# Reshaping a minibinder for a dockerin domain-containing protein

The target, from a dockerin domain-containing protein of Ammoniphilus sp. CFH 90114: MEQALLTVRFKVLDSASGEVSITPEEGKIRLANSHNQPIPIEISPYRFTVVASETVTGSVYLPSTHHLKNLSQFSVKMYHENGSLVGETTTNEKGQYNLRAPMNGSYTVEAWREGYKKAQASVNTKETKVAPGMVVYVGDFNEDDKINTEDIVKIARSFEKSPLNELSIFDVDANGQIDLYDVVAVARNFLK

The starting binder, 64 residues long: QINFNFSFSEEGIEELRKLVRKIATKKGYPEDVIEGLIKIYVKLVKALKDEEDLFQLQLNYLAQ

Predicted starting complex, target first:
């Protein structure tokens, strides 16, 4: 049974691309048994290909019936079509983001913020480096990826009460109160 | 199936309050939630006066 004697870790730089060969230097590797006798070795290069990275950009938007001044803090995750996470970031105040990803790939981008239904879009970076815009819908307070009456029920206990011990996800326009605007914004997003 | 006839009279609003309380009590919600829901739906019917189908949808989903 083969076992590793040594693990070497490398970080691939963003500008790196092409074939890479890692080969131990001949004559610099010696193995010996417990009696200090040489053990025969075979040296084989390890080869792999690095795909250069590129910037992918995109935006999240609110529906026209929902106004929020600051669209930051949406978590944006990018997945390769094989399911692996290749990058993640957050949006700026305008809802814009950028990510580094291997060139010429097919990706799914997923945006989420507490209180919002998860949104996603696909981008093929052979065709474009700009992901489709994602409309994000507030009102998923129980994180079941649905916006329905159960979310209105969660607001009910706090409605028009002093909101004020913490940031409240029910204050969807960030005006410092849990009021009618918040309920209407959620109600307009039912079934989205 | 719950149907609400849109009315903004005091009698219509009181009928809505009773309807929401009946639904929420049947669902077993605690009183502080019921009071909040009554406030919400009374204000929501006014805010959605030009979108009666949307309000009816919200009310039907509460009853489910």
């Amino acid at each position: 049974m083969e076992q590793a004697l040594l693990t070497v870790r490398f970080k691939v730089l963003d500008s790196a691309s092409g074939e890479v060969s890692i080969t131990p230097e001949e004559g610099k590797i010696r193995l010996a048994n417990s009696h200090n006798q040489p053990i025969p070795i075979e040296i084989s290069p390890y080869r792999f290909t690095v795909v250069a990275s590129e910037t992918v950009t995109g935006s999240v938007y609110l529906p026209s019936t929902h106004h929020l001044k600051n669209l930051s803090q949406f978590s944006v995750k990018m997945y390769h079509e094989n399911g692996s996470l290749v990058g993640e970031t957050t949006t700026n105040e305008k809802g814009q983001y950028n990510l580094r990803a291997p060139m010429n790939g097919s990706y799914t981008v997923e945006a989420w913020r507490e209180g919002y239904k998860k949104a996603q879009a696909s981008v093929n970076t052979k065709e474009t480096k700009v992901a489709p815009g994602m409309v994000v819908y507030v009102g998923d307070f129980n994180e079941d990826d649905k916006i329905n009456t159960e979310d209105i029920v969660k607001i009910a206990r706090s409605f028009e009460k002093s909101p004020l011990n913490e940031l409240s996800i029910f204050d969807v326009d960030a005006n410092g109160q849990i009021d009618l605007y918040d309920v209407v914004a959620v109600a307009r997003n039912f079934l989205k | 199936q719950i149907n609400f006839n849109f009315s903004f009279s005091e009698e219509g609003i009181e009928e809505l309050r009773k309807l929401v309380r009946k639904i929420a009590t049947k669902k077993g919600y605690p009183e502080d939630v019921i009071e909040g829901l009554i406030k919400i739906y009374v204000k929501l019917v006014k805010a959605l006066k030009d979108e009666e189908d949307l309000f009816q949808l919200q009310l039907n989903y509460l009853a489910q």

The target's site is mostly helical. One stretch presents T149, I152, V153, A156 and R157, another L180, V183, V184, A187 and R188, and loops add F159, E160 and F190. The binder meets it with its second and third helices and nearby loops. Throughout, residues numbered above 100 are the target's and the rest are the binder's.

All structures here are computed, and each verdict rests on a predicted interface score, with no affinity measured. Every variant is made from the running best and compared with it.

## Y to E at position 61, L to F at position 62

In the third helix, Y61 lies against the target's F190 and L191, and L62 against T149. What happens when one ring is removed and another added next door?

Result: Predicted affinity increases, and this variant becomes the running best. E61 keeps F190 but lets go of L191, while F62 stays on T149. The contacts do not explain the gain, and either substitution could be responsible.

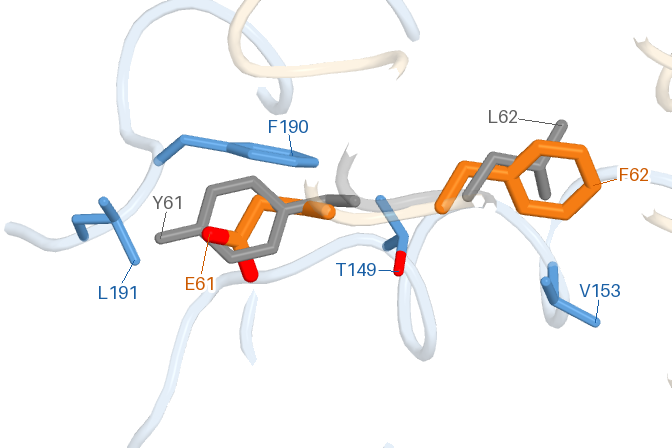
Y to E at position 61 and L to F at position 62 near T149, V153, F190 and L191, with old side chains gray, new ones orange and target residues blue. These views use one predicted model apiece and draw its polar contacts as dashes; a bond that most other predictions lack is treated as absent in the text.

## V to I at position 33, L to T at position 57

V33, in the second helix, rests on the target's R157, and L57, in the third, on L191. How does enlarging the first and shrinking the second play out?

Result: Computed binding goes down, so neither is kept. I33 still meets R157, but T57 only grazes F190 and L191. Short, polar threonine probably covers this nonpolar edge less well than leucine.

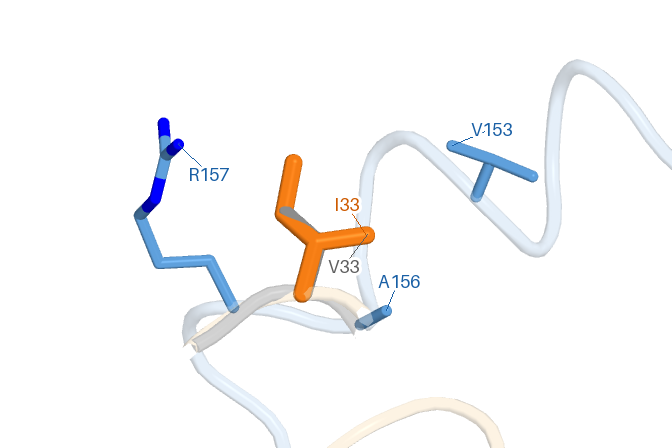
V to I at position 33, with the target's V153, A156 and R157.

## L to V at position 44, L to Y at position 48

L44, in the second helix, contacts the target's V184 and A187. L48, in the following loop, hardly reaches R188. What comes of shifting bulk from helix to loop?

Result: The pair is predicted to weaken binding and is dropped. The binder cannot be placed reliably, so new contacts are unknown. Valine has less reach than leucine and suits helices less well, but either substitution could be the cause.

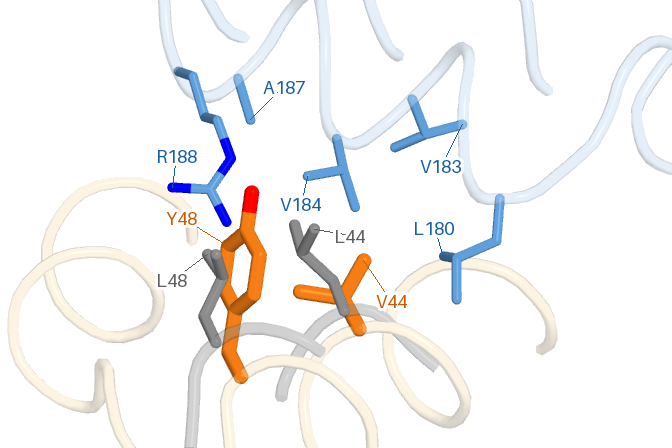
L to V at position 44 and L to Y at position 48, beside the target's L180, V184, A187 and R188.

## K to R at position 39, L to V at position 44

K39, in the second helix, leans on the target's F159, and L44 on V184 and A187. How does the valine fare alongside a substitution that preserves positive charge?

Result: Predicted affinity decreases sharply, with no dependable pose, and the running best stands. Valine 44 is common to this loss and the previous one, which makes it a suspect, though it is never tested alone.

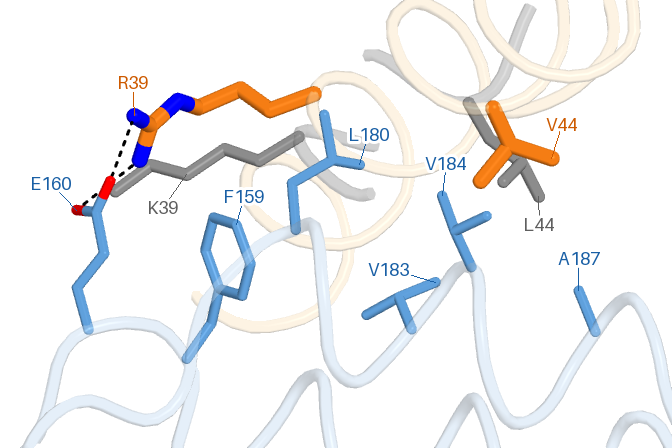
K to R at position 39 and L to V at position 44, near the target's F159, V184 and A187.

## I to V at position 40, E to K at position 51

I40, in the second helix, nestles among the target's I152, A156, F159 and V183. Loop residue E51 forms a salt bridge with R188. What do a trimmed side chain and a reversed charge do?

Result: This variant is far inferior by the score and is discarded. Its placement is uncertain. Valine may leave the hydrophobic pocket underfilled, and lysine would put a positive charge beside arginine.

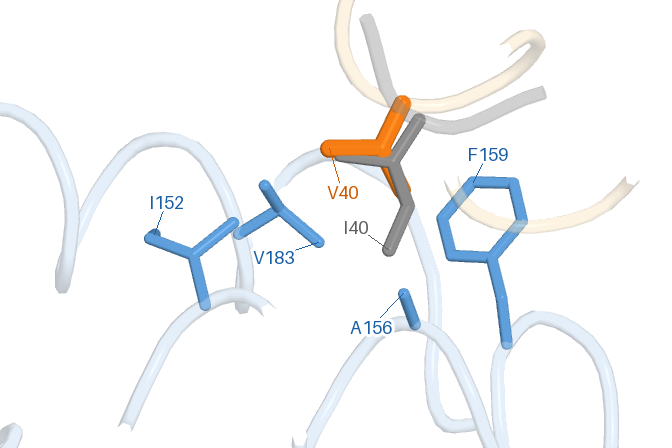
I to V at position 40, among the target's I152, A156, F159 and V183.

## L to F at position 37, L to Y at position 57

L37, in the second helix, covers the target's V153 and A156, while L57 touches L191. How do aromatic rings compare with these leucines?

Result: The binder is predicted to bind much more weakly, and both leucines stay. No trustworthy pose emerges. Alanine's tiny side chain lets a helix come close, so a rigid ring opposite A156 might hold the surfaces apart.

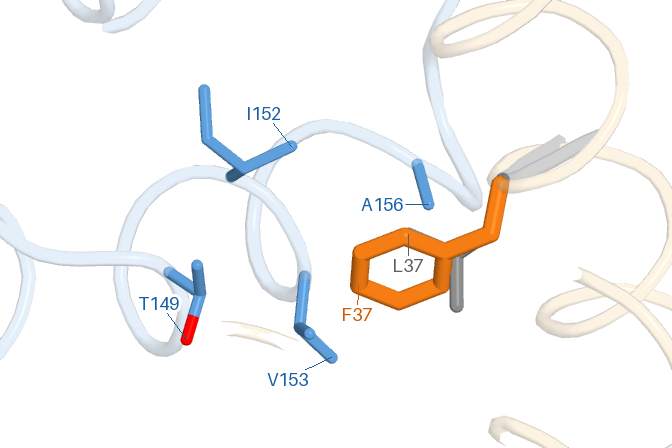
L to F at position 37, overlaid on the earlier design's pose near the target's I152, V153 and A156.

## D to E at position 32, I to F at position 40

D32, in the second helix, makes a salt bridge with the target's R157. I40 occupies the pocket between I152, A156, F159 and V183. What if both grow?

Result: Computed binding falls steeply, the docking is unresolved, and the variant is set aside. Glutamate preserves the charge, so crowding by phenylalanine seems the likelier cause, although the two are not separated.

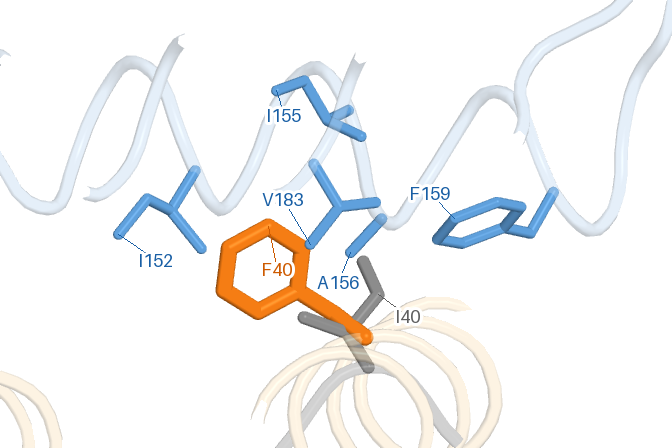
I to F at position 40, with the target's I152, I155, A156, F159 and V183.

## A to D at position 47, Q to F at position 58

A47, in the second helix, touches the target's L180. Q58, in the third, contacts A187 and F190 and hydrogen-bonds to the backbone of A187. What follows from adding a charge at one and a ring at the other?

Result: Predicted affinity drops a long way, and neither is retained. There is no reliable pose to inspect. Burying aspartate against leucine is generally costly, and phenylalanine may be too bulky beside A187.

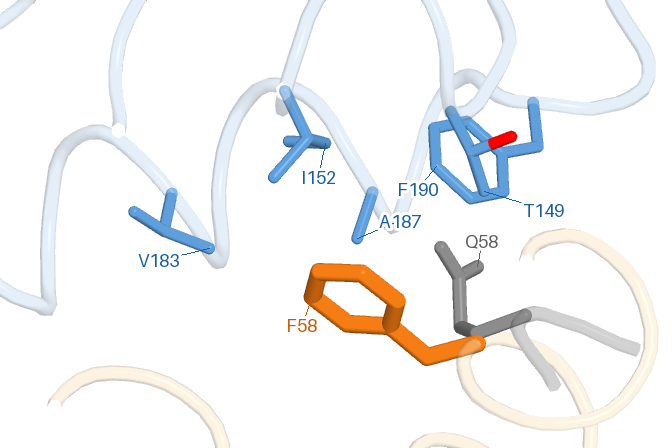
Q to F at position 58, near the target's I152, V183, A187 and F190.

## Y to I at position 29, K to W at position 43

Loop residue Y29 rests on the target's V153. K43, in the second helix, runs along F159, E160 and L180 and pairs with E160's charge. How do two hydrophobic replacements do?

Result: They are predicted to weaken binding greatly, leaving the pose in doubt and the running best unchanged. Lysine offers both a nonpolar stem and a charged tip, and tryptophan cannot replace that salt bridge. Losing the ring at 29 may also matter.

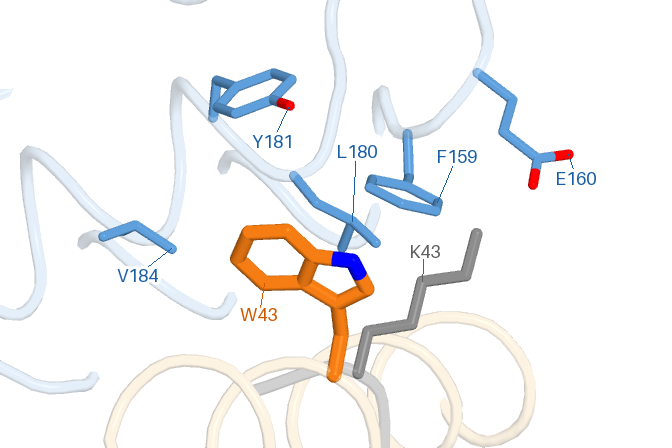
K to W at position 43, beside the target's F159, E160 and L180.

## Y to F at position 29, L to P at position 37

Y29 and L37 both contact the target's V153, and L37 also meets A156. What is the effect of removing a hydroxyl and introducing a proline?

Result: By the score this variant is much inferior, and it goes no further. The model cannot settle on a pose. Proline lacks the backbone NH needed within a helix, so it plausibly distorts the second helix.

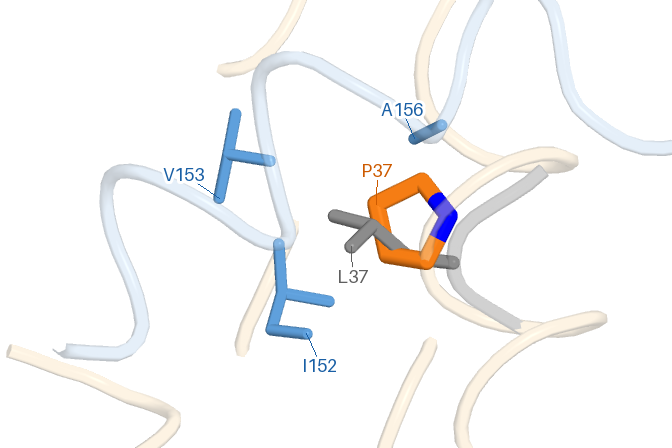
L to P at position 37, laid onto the earlier design's pose by the target's I152, V153 and A156.

## I to M at position 40, E to N at position 61

I40 sits against the target's I152, A156, F159 and V183, and E61 against F190. What do a flexible methionine and a neutral amide bring?

Result: Computed binding goes far down, without a credible pose, so both are rejected. Smaller, larger and now unbranched replacements at 40 have all accompanied losses, suggesting that isoleucine's shape matters. Removing the charge at 61 could contribute too.

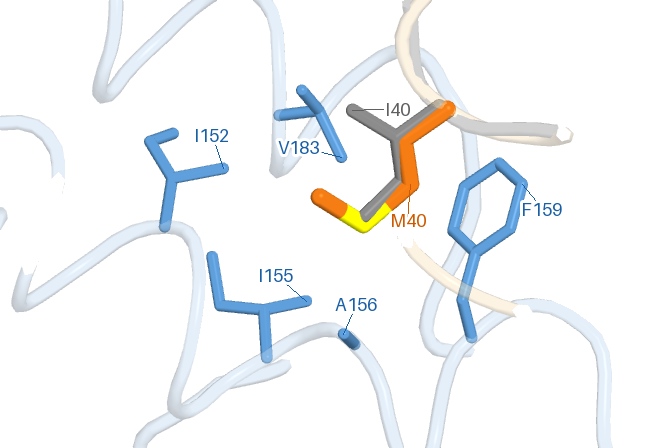
I to M at position 40, surrounded by the target's I152, A156, F159 and V183.

## L to W at position 37, E to K at position 51

L37 lies on the target's V153 and A156, and E51 pairs with R188. Where does the largest aromatic side chain lead when combined with the charge reversal?

Result: Predicted affinity decreases heavily, and the running best holds. The binding arrangement is uncertain. Crowding at 37 and repulsion from R188 are both plausible, and both fit the earlier variants.

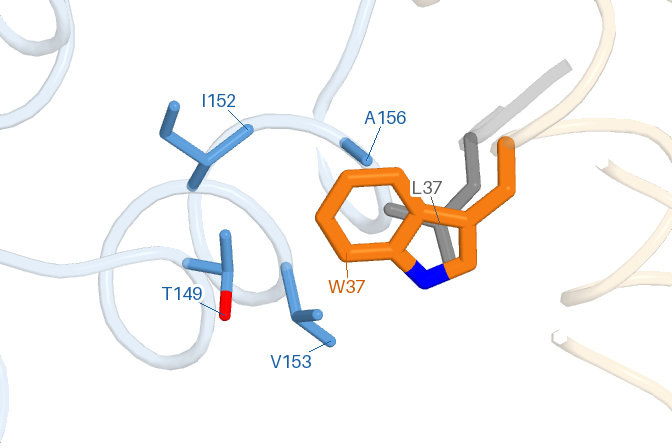
L to W at position 37, near the target's T149, I152, V153 and A156.

## L to Y at position 48, Q to M at position 58

L48 only brushes the target's R188. Q58 touches A187 and F190 and hydrogen-bonds to the A187 backbone. What does the loop tyrosine do when paired with a nonpolar residue at 58?

Result: The variant is predicted to bind more tightly and becomes the running best. Y48 reaches L180 and V184, while M58 lies on A187 without the hydrogen bond. Elsewhere, L54 gains A187, L57 moves from L191 to F190, I40 loses I152, and L44 eases off V184.

Better coverage of the nonpolar surface probably outweighs these losses, with flexible methionine fitting where phenylalanine may not. Neither substitution earns sole credit, but tyrosine 48 is evidently tolerated, adding to the suspicion on valine 44.

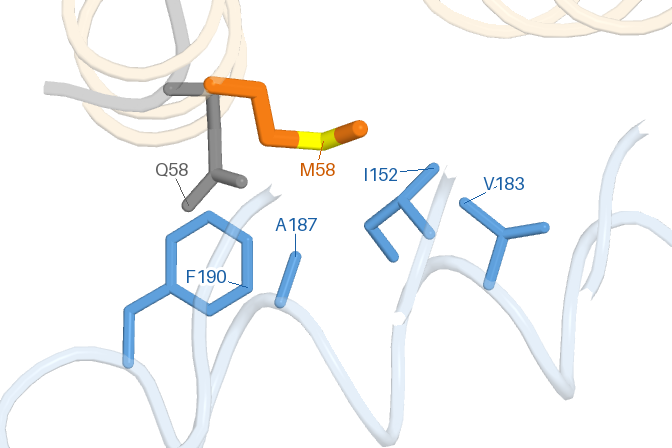
Q to M at position 58, with the target's I152, V183, A187 and F190.

## V to L at position 33, L to H at position 37

V33 contacts the target's R157, and L37 contacts V153 and A156. How do a longer aliphatic chain and a polar ring perform?

Result: Computed binding declines sharply, no clear pose is found, and both are abandoned. Histidine's polar nitrogens would find no side-chain partner on valine or alanine. Every replacement tried at 37 is consistent with a preference for leucine.

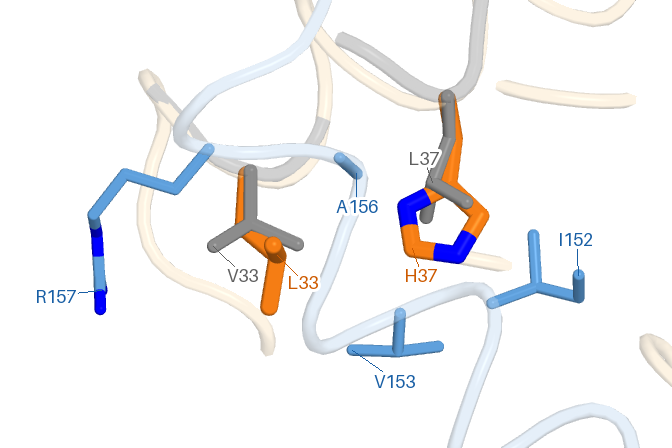
V to L at position 33 and L to H at position 37, superimposed on the earlier design's pose near the target's V153, A156 and R157.

## L to P at position 44, Q to N at position 56

L44 now just skims the target's L180 and V184, and Q56, in the third helix, has no lasting target contact. How much do such lightly engaged positions matter?

Result: The pair is predicted to weaken binding severely and is not kept. The pose is unreliable. Proline and asparagine both favor helices less than the residues they replace, so the damage may be to the binder's own fold.

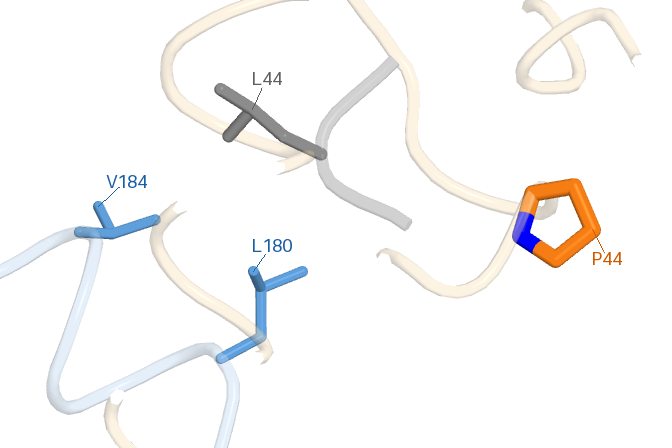
L to P at position 44, beside the target's L180 and V184.

## E to T at position 61, F to T at position 62

E61 touches the target's F190. F62 rests on T149 and hydrogen-bonds to it through the binder's backbone. What do two threonines make of this helix end?

Result: This variant is far inferior by the score, and the running best remains. Yet T62 keeps the T149 contacts, and T61 keeps F190 while adding contact and a backbone hydrogen bond with T149. L37 loses V153, but the contacts hardly explain so large a drop. The missing charge or ring may matter.

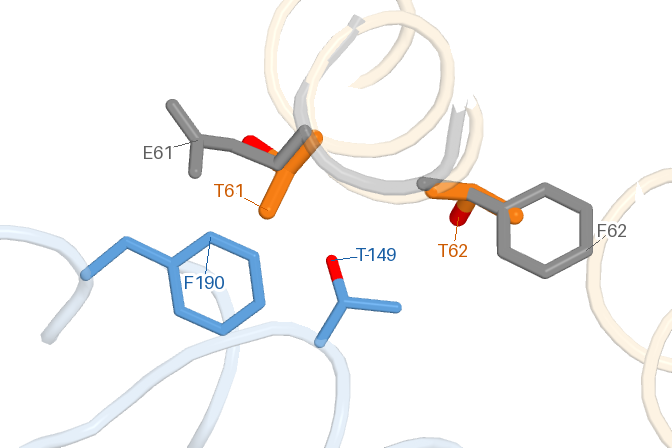
E to T at position 61 and F to T at position 62, with the target's T149 and F190.

## E to P at position 52, E to D at position 61

E52, at the start of the third helix, makes no persistent target contact, while E61 meets F190. What do a proline here and a shorter acid do?

Result: Predicted affinity increases, and both substitutions join the running best. D61 keeps F190, rests against T149 and hydrogen-bonds to that residue, including its backbone. L44 gains L180, and M58 gains V183. Aspartate's shorter reach may place its carboxylate well for T149. P52 stays off the target but could help too, since proline often suits a helix's first turn.

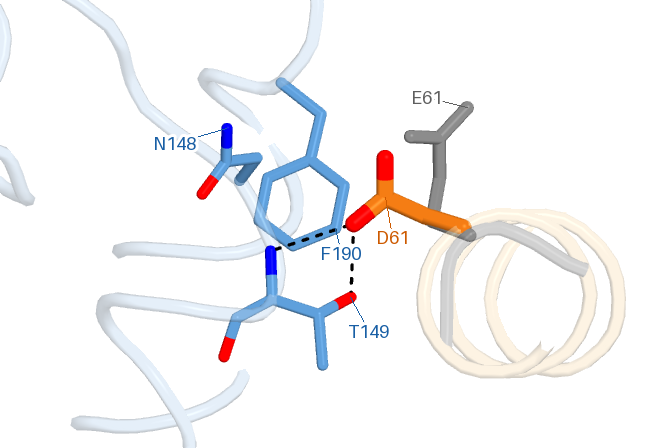
E to D at position 61, near the target's N148, T149 and F190.

## The overall best design

Its sequence is: QINFNFSFSEEGIEELRKLVRKIATKKGYPEDVIEGLIKIYVKLVKAYKDEPDLFQLMLNDFAQ

It differs from the start at Y48, P52, M58, D61 and F62. It is predicted to bind far more tightly, and its modelled interface is confident.

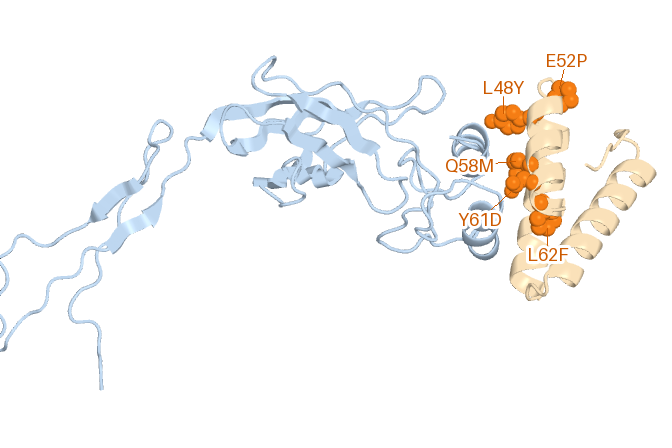
The whole final complex, with the target pale blue, the binder pale orange and side chains that differ from the start as orange spheres.

## What this target wants

The predictions favor a close-fitting aliphatic center: leucine at 37 over the target's V153 and A156, and isoleucine at 40 among I152, A156, F159 and V183. Nonpolar side chains also cover the other target helix, with L44 on L180, Y48 on L180 and V184, L54 on V184 and A187, and M58 on V183 and A187. L57 meets F190.

Around that center, the favored design pairs charges: D32 with R157, K43 with E160, and E51 with R188. At T149, it offers a short acid at 61 for hydrogen bonding and phenylalanine at 62 for packing.

The predictions argue against rings at 37, reshaping 40, shortening 44, a positive charge at 51, a charge at 47, and proline within the second helix. Because substitutions always come in pairs here, each of these preferences remains an inference.